How can a few antibody loops grip a surface where a helix lies beside a β-strand, and where acidic, small polar and aromatic side chains are mixed together? Burying the oily groups is favorable, but each polar group stripped of water needs a new partner. This is the problem that a site on YejG, an uncharacterized protein from Escherichia coli O6:H1, poses for a 122-residue nanobody.

Target sequence: MTSLQLSIVHRLPQNYRWSAGFAGSKVEPIPQNGPCGDNSLVALKLLSPDGDNAWSVMYKLSQALSDIEVPCSVLECEGEPCLFVNRQDEFAATCRLKNFGVAIAEPFSNYNPF

Starting binder: EVQLVESGGGLVQPGRSLTLSCAASGFTVSRYLMGWYRQAPGKQRELVALIFVDITRYADSVKGRFTISRDNAKNSIYLQMNSLRPEDTALYYCAKNKERGINFGGGNDYYWGQGTQVTVSS

This is the structural model for those sequences.
Amino acid sequence: MTSLQLSIVHRLPQNYRWSAGFAGSKVEPIPQNGPCGDNSLVALKLLSPDGDNAWSVMYKLSQALSDIEVPCSVLECEGEPCLFVNRQDEFAATCRLKNFGVAIAEPFSNYNPF
Amino acid sequence: EVQLVESGGGLVQPGRSLTLSCAASGFTVSRYLMGWYRQAPGKQRELVALIFVDITRYADSVKGRFTISRDNAKNSIYLQMNSLRPEDTALYYCAKNKERGINFGGGNDYYWGQGTQVTVSS
Repeated sequence: MTSLQLSIVHRLPQNYRWSAGFAGSKVEPIPQNGPCGDNSLVALKLLSPDGDNAWSVMYKLSQALSDIEVPCSVLECEGEPCLFVNRQDEFAATCRLKNFGVAIAEPFSNYNPF
Repeated sequence: EVQLVESGGGLVQPGRSLTLSCAASGFTVSRYLMGWYRQAPGKQRELVALIFVDITRYADSVKGRFTISRDNAKNSIYLQMNSLRPEDTALYYCAKNKERGINFGGGNDYYWGQGTQVTVSS
């Protein structure tokens, strides 16, 4: 057990984009066979969110990404905070979060959306 | 209906203090990103301070002098401004992010108050 205090995130299988006219404030899902260009977004979610503590955790993660100039947003998805990054930055974001001790959840089956 | 009413501005001498208040209605301040922005004549509106849940953030120019706070019982936020300088002269706006969340890449969409004038001069 490396730490029970580690934040655990997982990548949602759904890709997103900024809603038209709402860049920076609202996202919408991209249809399953829709275009995933440079402006598509990857969503990371806490595995076990804890109310307002989840928002504080996601804010800290977003600051860690901002410190290496990776643009990101923390937005509400279905009542929970989600961290959005550009698809092209997913690898750099994941590496940065791991360096901060954040665990990336493994799937319970052989399917892993990361 | 979202309403933000700022108060507490005025004319003060350099080195003095002021406290700004923003009374909110139509939403619960503790659930949203709230902040203070300011706009000097001929300049762009700029961030002063943000508060979100238990986290605060400040512009470099005001760190150590200004303090943002929230009173959930009064559904209000405040800006304590100490050691005021002439360059702090501006119209100060209370801001409420329209969505719950924060976007570090810019593009946050805010509701704004009407502003309260702070003038720092001899």

All structures and outcomes here are computed rather than measured, with each swap's effect inferred from a predicted interface. Every trial is built on and compared with the best design so far, called the baseline. The binder's recognition loops are CDR1, CDR2 and CDR3, and at the start it has no reliably predicted position on the target.

## Trial 1: Positions 53, 101 and 104

Would V53->H/G101->R/F104->S, in CDR2 and CDR3, loosen the binder's hold?

Result: Probably not; the predicted hold stays equally poor. Neither version settles into a dependable pose, so there are no contacts to compare. The starting design remains the baseline.

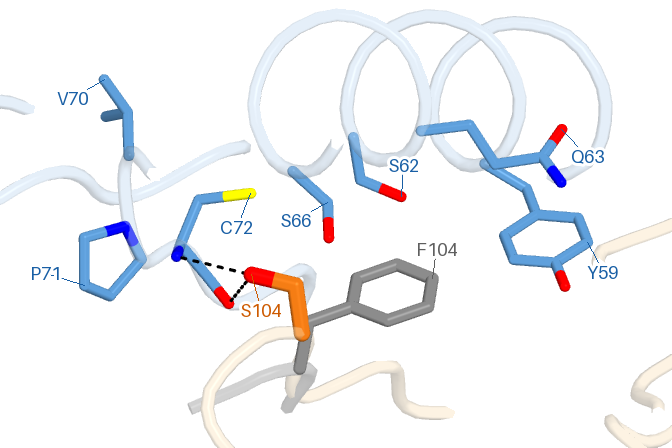
F104->S near target Y59, S62 and C72, with the old side chain gray, the new one orange and target residues blue. These views use one predicted model apiece and draw its polar contacts as dashes; the description keeps to bonds found in a majority of the models.

## Trial 2: Positions 100 to 102

Consider R100->I/G101->I/I102->Q in CDR3. Does it raise, lower or preserve binding?

Result: It leaves predicted binding as poor as before. Removing a charge and rearranging the loop's oily groups yields no convincing placement, and the swaps are dropped.

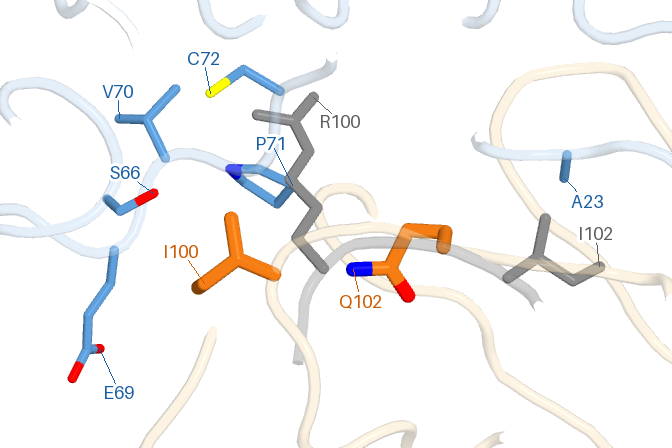
R100->I/I102->Q near target S66, P71 and C72, with the old binder laid onto the new pose.

## Trial 3: Positions 102, 103 and 106

Is it true that the I102->F/N103->D/G106->N variant binds more poorly than the baseline?

Result: No, modelled binding is comparably poor. With a new ring and a new acid in CDR3, the binder still has no clear position. The baseline stands.

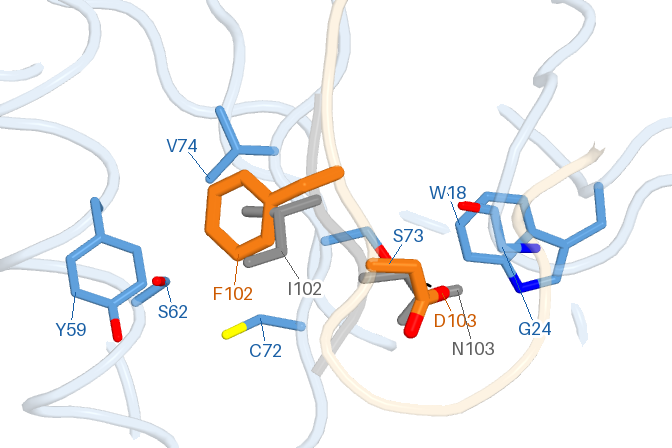
I102->F/N103->D with target W18, Y59, S73 and V74.

## Trial 4: Positions 103, 104 and 107

Does N103->R/F104->A/G107->L disrupt association with the target?

Result: No, predicted association improves, and a credible pose appears. Binder R103 lies against target W18, S25 and S73, while binder A104 touches target C72 and forms a backbone-to-backbone hydrogen bond with it. Binder L107 makes no consistent contact.

The pose suggests that CDR3 can now pair with the edge of the target's strand, though no single swap can take the credit. All three are carried forward.

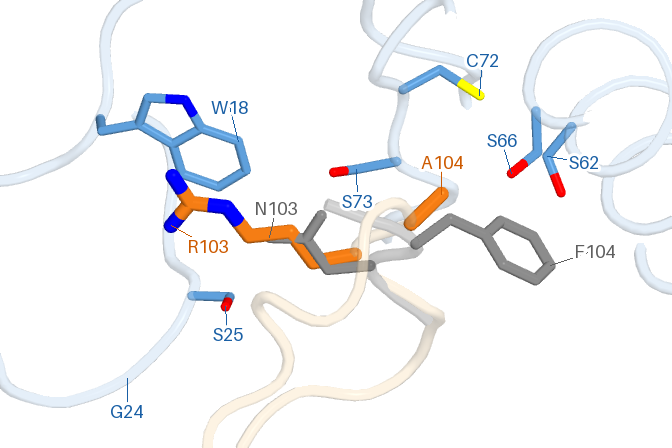
N103->R/F104->A with target W18, S25, C72 and S73.

## Trial 5: Tryptophan at 104

Would A104->W compromise the binder's grip?

Result: Unlikely; the grip is predicted to tighten. Alanine reaches only target C72. Tryptophan keeps that contact and its backbone bond, spreads across Y59, S62, Q63 and S66 of the target helix, and hydrogen-bonds to S62.

The indole ring offers both a broad face and an NH donor, which plausibly outweighs the contacts lost between binder E99 and target K26 and between binder R103 and target S25. W104 joins the baseline.

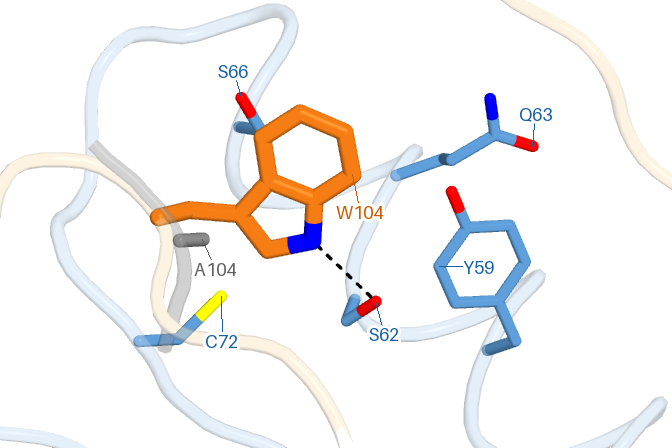
A104->W with target Y59, S62, Q63, S66 and C72.

## Trial 6: Phenylalanine at 102

Consider I102->F. Does binding rise, fall or hold steady?

Result: Predicted binding falls. Binder I102 rests against target Y59 and V74 and pairs its backbone with V74. Phenylalanine keeps all this and reaches target S62, while binder R100 gains a backbone bond to target E76 and binder D109 meets target A23. These added contacts do not explain the decline. I102 stays.

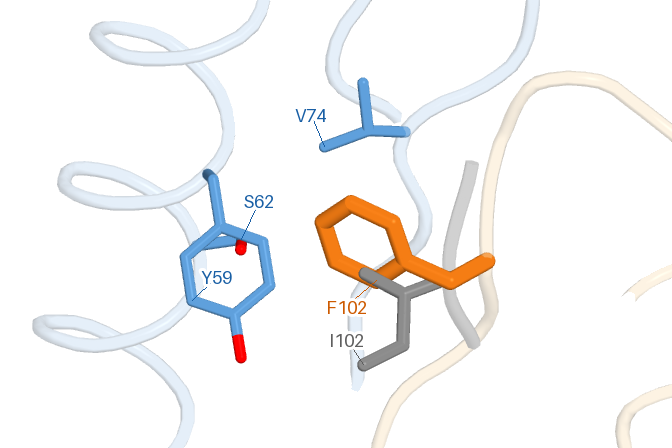
I102->F with target Y59, S62 and V74.

## Trial 7: Leucine at 102

A colleague expects I102->L to weaken binding. Do the predictions agree?

Result: Yes, computed binding is weaker. Isoleucine's contacts with target Y59 and V74 give way to an uncertain pose. Leucine is the same size but, like phenylalanine, lacks a branch at the β-carbon. Such branching favors an extended backbone and may support the strand pairing here. I102 is retained.

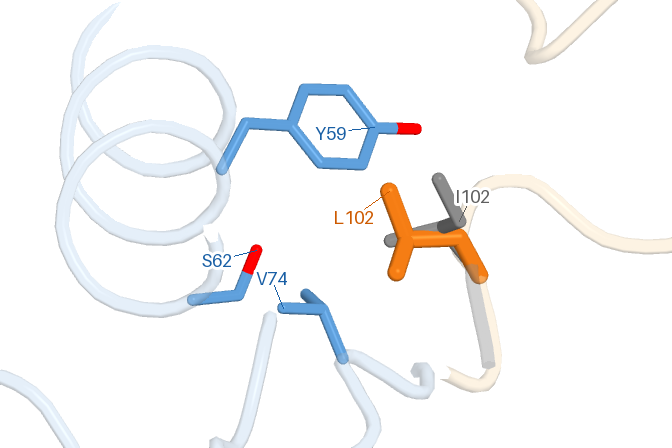
I102->L with target Y59, S62 and V74.

## Trial 8: Alanine at 33

Does L33->A, in CDR1, disrupt association?

Result: Yes, modelled association suffers. Either residue only grazes target Y59, and the variant gains contacts elsewhere: binder L50 with target Y59, binder E99 with target K26, and binder R100 with the backbone of target E76. The contacts leave the loss unexplained, though leucine may help brace the neighboring loops. The swap is dropped.

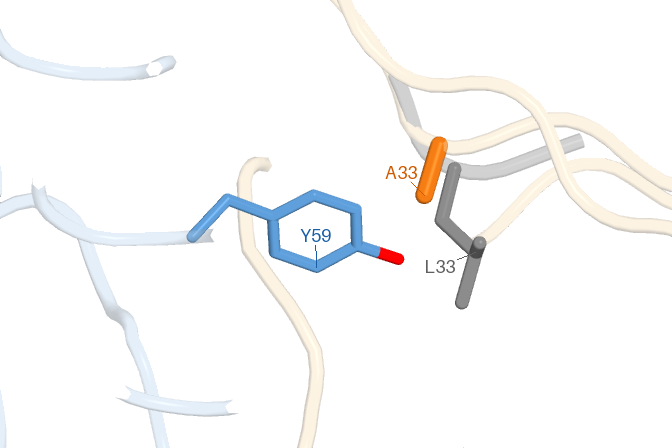
L33->A beside target Y59.

## Trial 9: Tyrosine at 100

Would R100->Y weaken the hold on the target?

Result: Yes, the predicted hold is far weaker. Binder R100 forms a salt bridge with target D52 and leans on target W55, whereas the tyrosine variant cannot be placed reliably. A ring could in principle lie against tryptophan, but it cannot replace the positive charge, a likely reason for the loss. R100 stays.

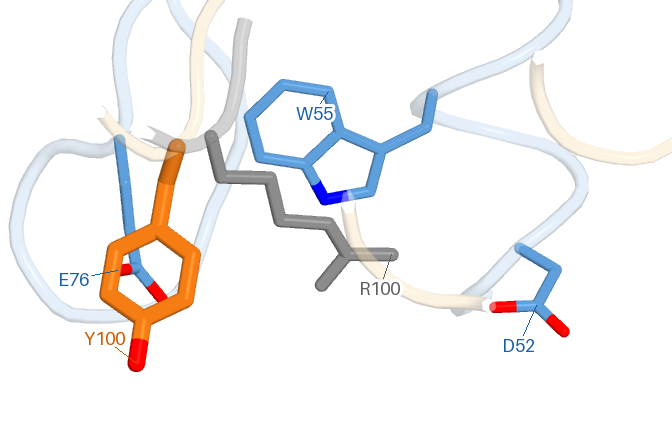
R100->Y with target D52, W55 and E76.

## Trial 10: Glutamate at 53

Consider V53->E in CDR2. Does it raise, lower or preserve binding?

Result: It raises predicted binding slightly. Valine only brushes target S56, while glutamate lies against both S56 and Y59. Elsewhere, binder R57 gains a hydrogen bond to target S66, and binder F52 loses contact with target W55. A polar side chain may suit this hydroxyl-bearing patch better than valine does. E53 enters the baseline.

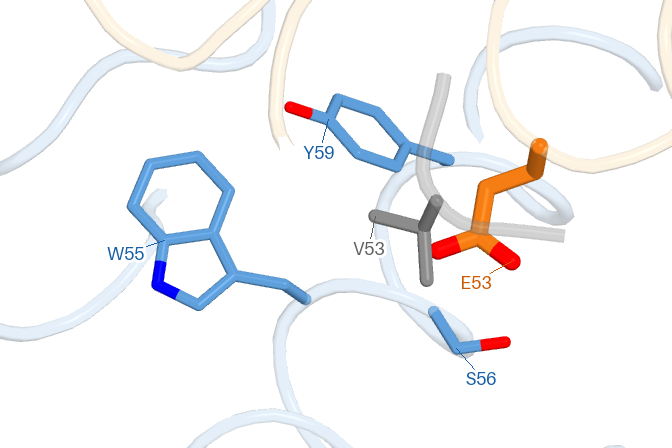
V53->E with target W55, S56 and Y59.

## Trial 11: Proline at 103

Is it true that R103->P makes a poorer binder than the baseline?

Result: Yes, binding is predicted to weaken. Arginine contacts target W18, G24 and S73 and hydrogen-bonds to the G24 backbone, but proline meets only target S25.

The change spreads. Binder R31, F52 and R57 gain interactions with target D52, W55 and Q63, respectively, while binder E53, R57 and I102 lose side-chain or packing interactions with target Y59, S66 and V74. Proline's short, rigid ring probably sacrifices reach and shifts the loop. R103 is kept.

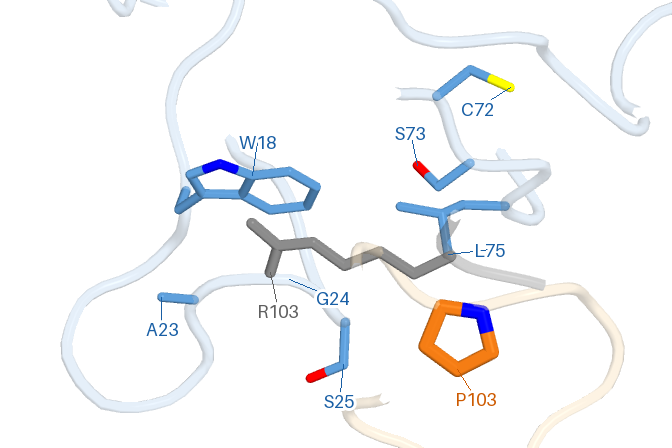
R103->P with target W18, G24, S25 and S73.

## Trial 12: Glycine at 108

Does N108->G, in CDR3, interfere with association?

Result: Yes, predicted association drops sharply. Binder N108 has no lasting contact with the target, yet the glycine variant has no trustworthy pose, so contacts offer no explanation. Glycine may leave the loop too flexible to keep its shape. N108 stays.

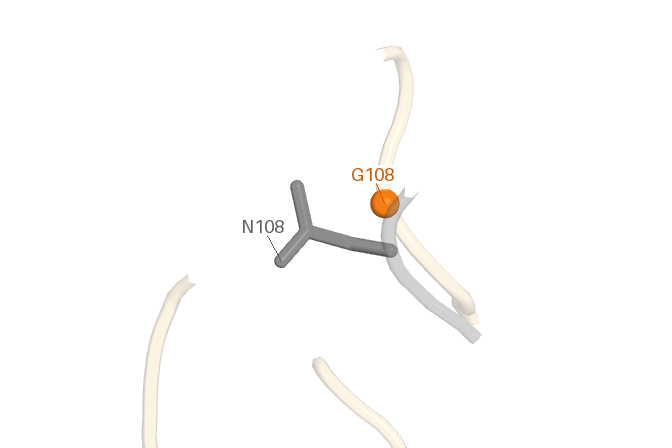
N108->G, with no target residue close enough to be drawn.

## Trial 13: Leucine at 101

Would G101->L compromise the binder's hold?

Result: Yes, the modelled hold is much weaker. The backbone of binder G101 hydrogen-bonds to target Y59, and with leucine the pose becomes uncertain. There may be no room for a bulky side chain, or the loop may need backbone angles that glycine adopts most easily. G101 remains.

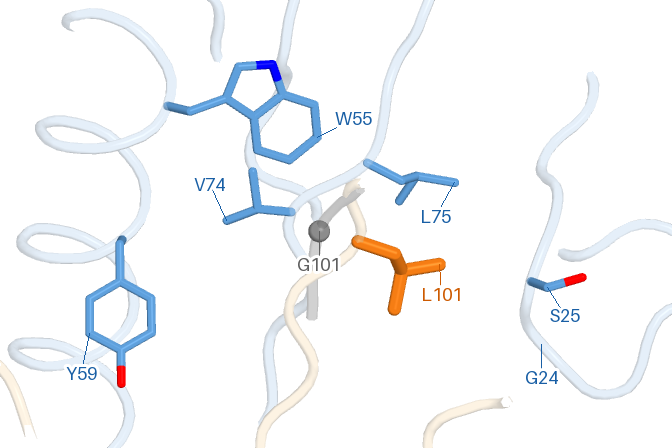
G101->L with target W55, Y59, V74 and L75.

## Trial 14: Positions 31, 55 and 100

Consider R31->K/I55->Q/R100->M, with a swap in each CDR. What happens to binding?

Result: Predicted binding falls steeply. In the baseline, binder R31 skims target D52 and Y59, binder I55 rests on target Q63, and binder R100 engages target D52 and W55. The variant has no dependable placement. Losing the charge at 100 echoes trial 9, but the swaps' effects cannot be separated. None is kept.

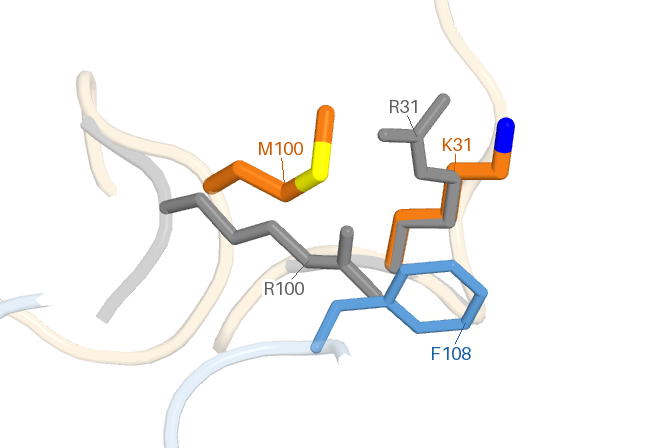
R31->K/R100->M with target F108, the old binder laid onto the new pose.

## Trial 15: Positions 55, 102 and 107

A colleague thinks I55->Y/I102->N/L107->V weakens binding. Is that borne out?

Result: Yes, computed binding is far weaker. Baseline I55 touches target Q63, baseline I102 sits against target Y59 and V74, and baseline L107 hardly reaches target A23 and G24. No clear pose survives the swaps. Polar asparagine at the oily 102 contact is a reasonable suspect, though the others may contribute. The baseline is unchanged.

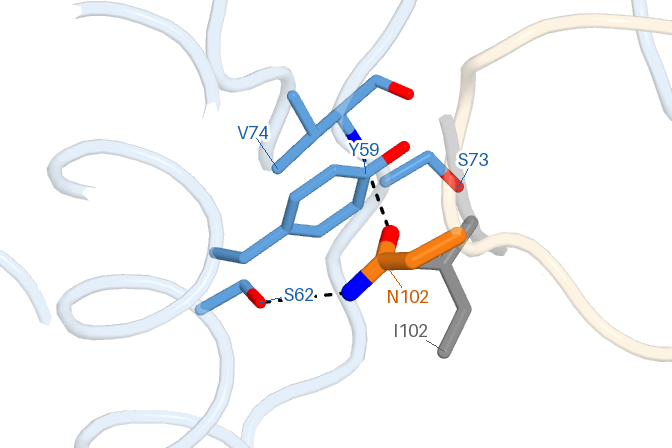
I102->N with target Y59, S62, S73 and V74.

## Trial 16: Phenylalanine at 104

Does W104->F disrupt association with the target?

Result: Yes, the predicted disruption is severe. Binder W104 covers target S62, Q63, S66 and C72 and hydrogen-bonds to S62 and the C72 backbone, while phenylalanine leaves the pose unresolved.

Smaller size alone seems insufficient as a reason, since alanine allows a pose in trial 4. Phenylalanine may instead press bulk against polar groups without supplying the indole's hydrogen bond. W104 stays.

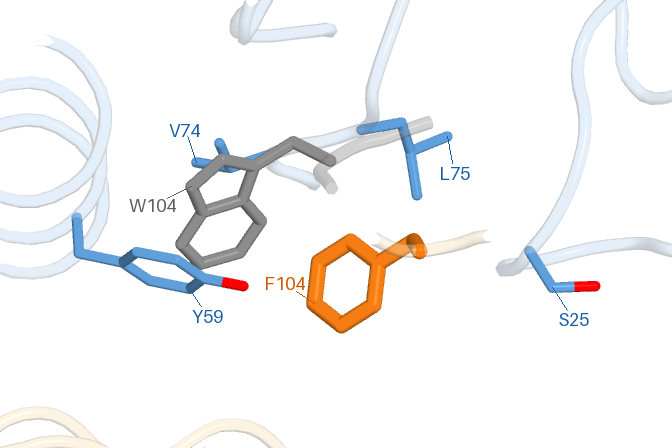
W104->F with target S25, Y59, V74 and L75, the old binder laid onto the new pose.

## Trial 17: Aspartate at 53

Would E53->D loosen the binder's grip?

Result: Unlikely; the grip is expected to tighten. Aspartate keeps glutamate's contacts with target S56 and Y59 and adds a hydrogen bond to S56, although binder R57 loses its bond to target S66. With the charge unchanged, the shorter side chain probably places its carboxylate better. D53 is carried forward.

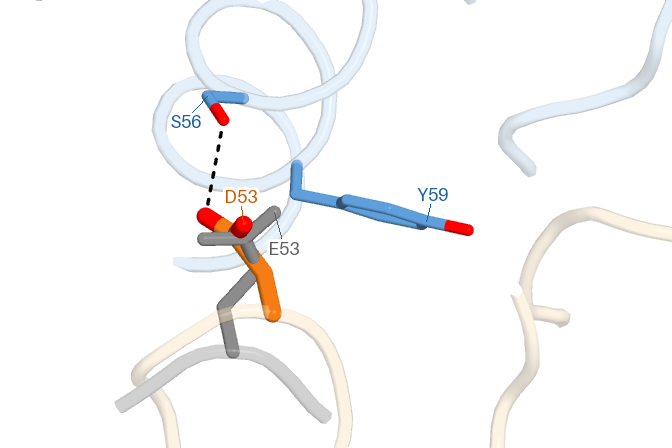
E53->D with target S56 and Y59.

## Trial 18: Positions 100, 102 and 109

Consider R100->W/I102->Y/D109->I. Does it raise, lower or preserve binding?

Result: It greatly lowers predicted binding. Baseline R100 pairs with target D52, baseline I102 fits against target Y59 and V74, and baseline D109 lightly touches target A23 and S25. The variant cannot be positioned with confidence. Trials 6 and 9 also disfavor rings at 102 and 100, but no swap is isolated here. All are dropped.

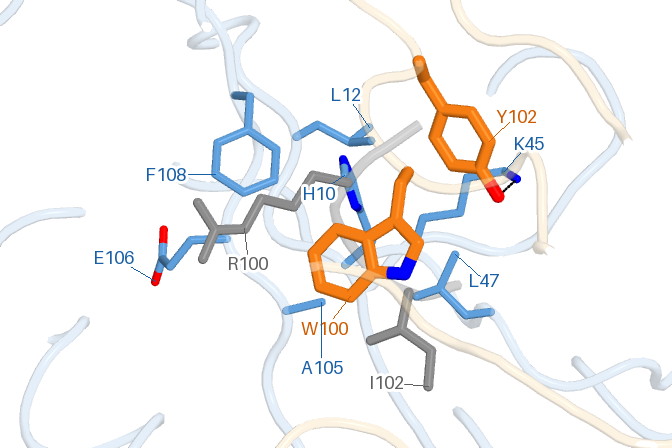
R100->W/I102->Y near target H10, L12, L47 and F108, with the old binder laid onto the new pose.

## What this target wants

The best design comes from trial 17 and carries V53->D/N103->R/F104->W/G107->L relative to the start. Its predicted binding is far better than the starting design's, though confidence in the modelled interface is only moderate.

Final binder: EVQLVESGGGLVQPGRSLTLSCAASGFTVSRYLMGWYRQAPGKQRELVALIFDDITRYADSVKGRFTISRDNAKNSIYLQMNSLRPEDTALYYCAKNKERGIRWGGLNDYYWGQGTQVTVSS

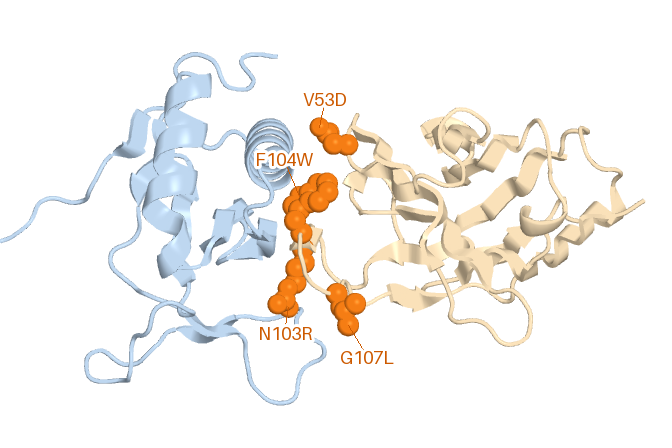
The whole final complex, with the target pale blue, the binder pale orange and the side chains that differ from the start as orange spheres.

The predictions favor an interface carried by binder positions 100 to 104, whose backbone pairs with target C72 and V74. They prefer arginine at 100 for target D52 and W55, glycine at 101 beside target Y59, and oily, β-branched isoleucine at 102 against target Y59 and V74. A long arginine at 103 reaches target W18 and G24, and tryptophan at 104 covers the target helix while hydrogen-bonding to S62.

Alongside this stretch, they favor a short acid at binder position 53 to meet target S56. In the final model, binder F52 and I55 also lie against target Y59, and binder R31 and R57 form salt bridges with target D52 and D67, respectively, although none of these supporting residues is tested alone.

The predictions argue against tyrosine at binder position 100, leucine at 101, leucine or phenylalanine at 102, proline at 103 and phenylalanine at 104. They also favor leaving binder L33 and N108 untrimmed, even though these residues make little or no contact with the target.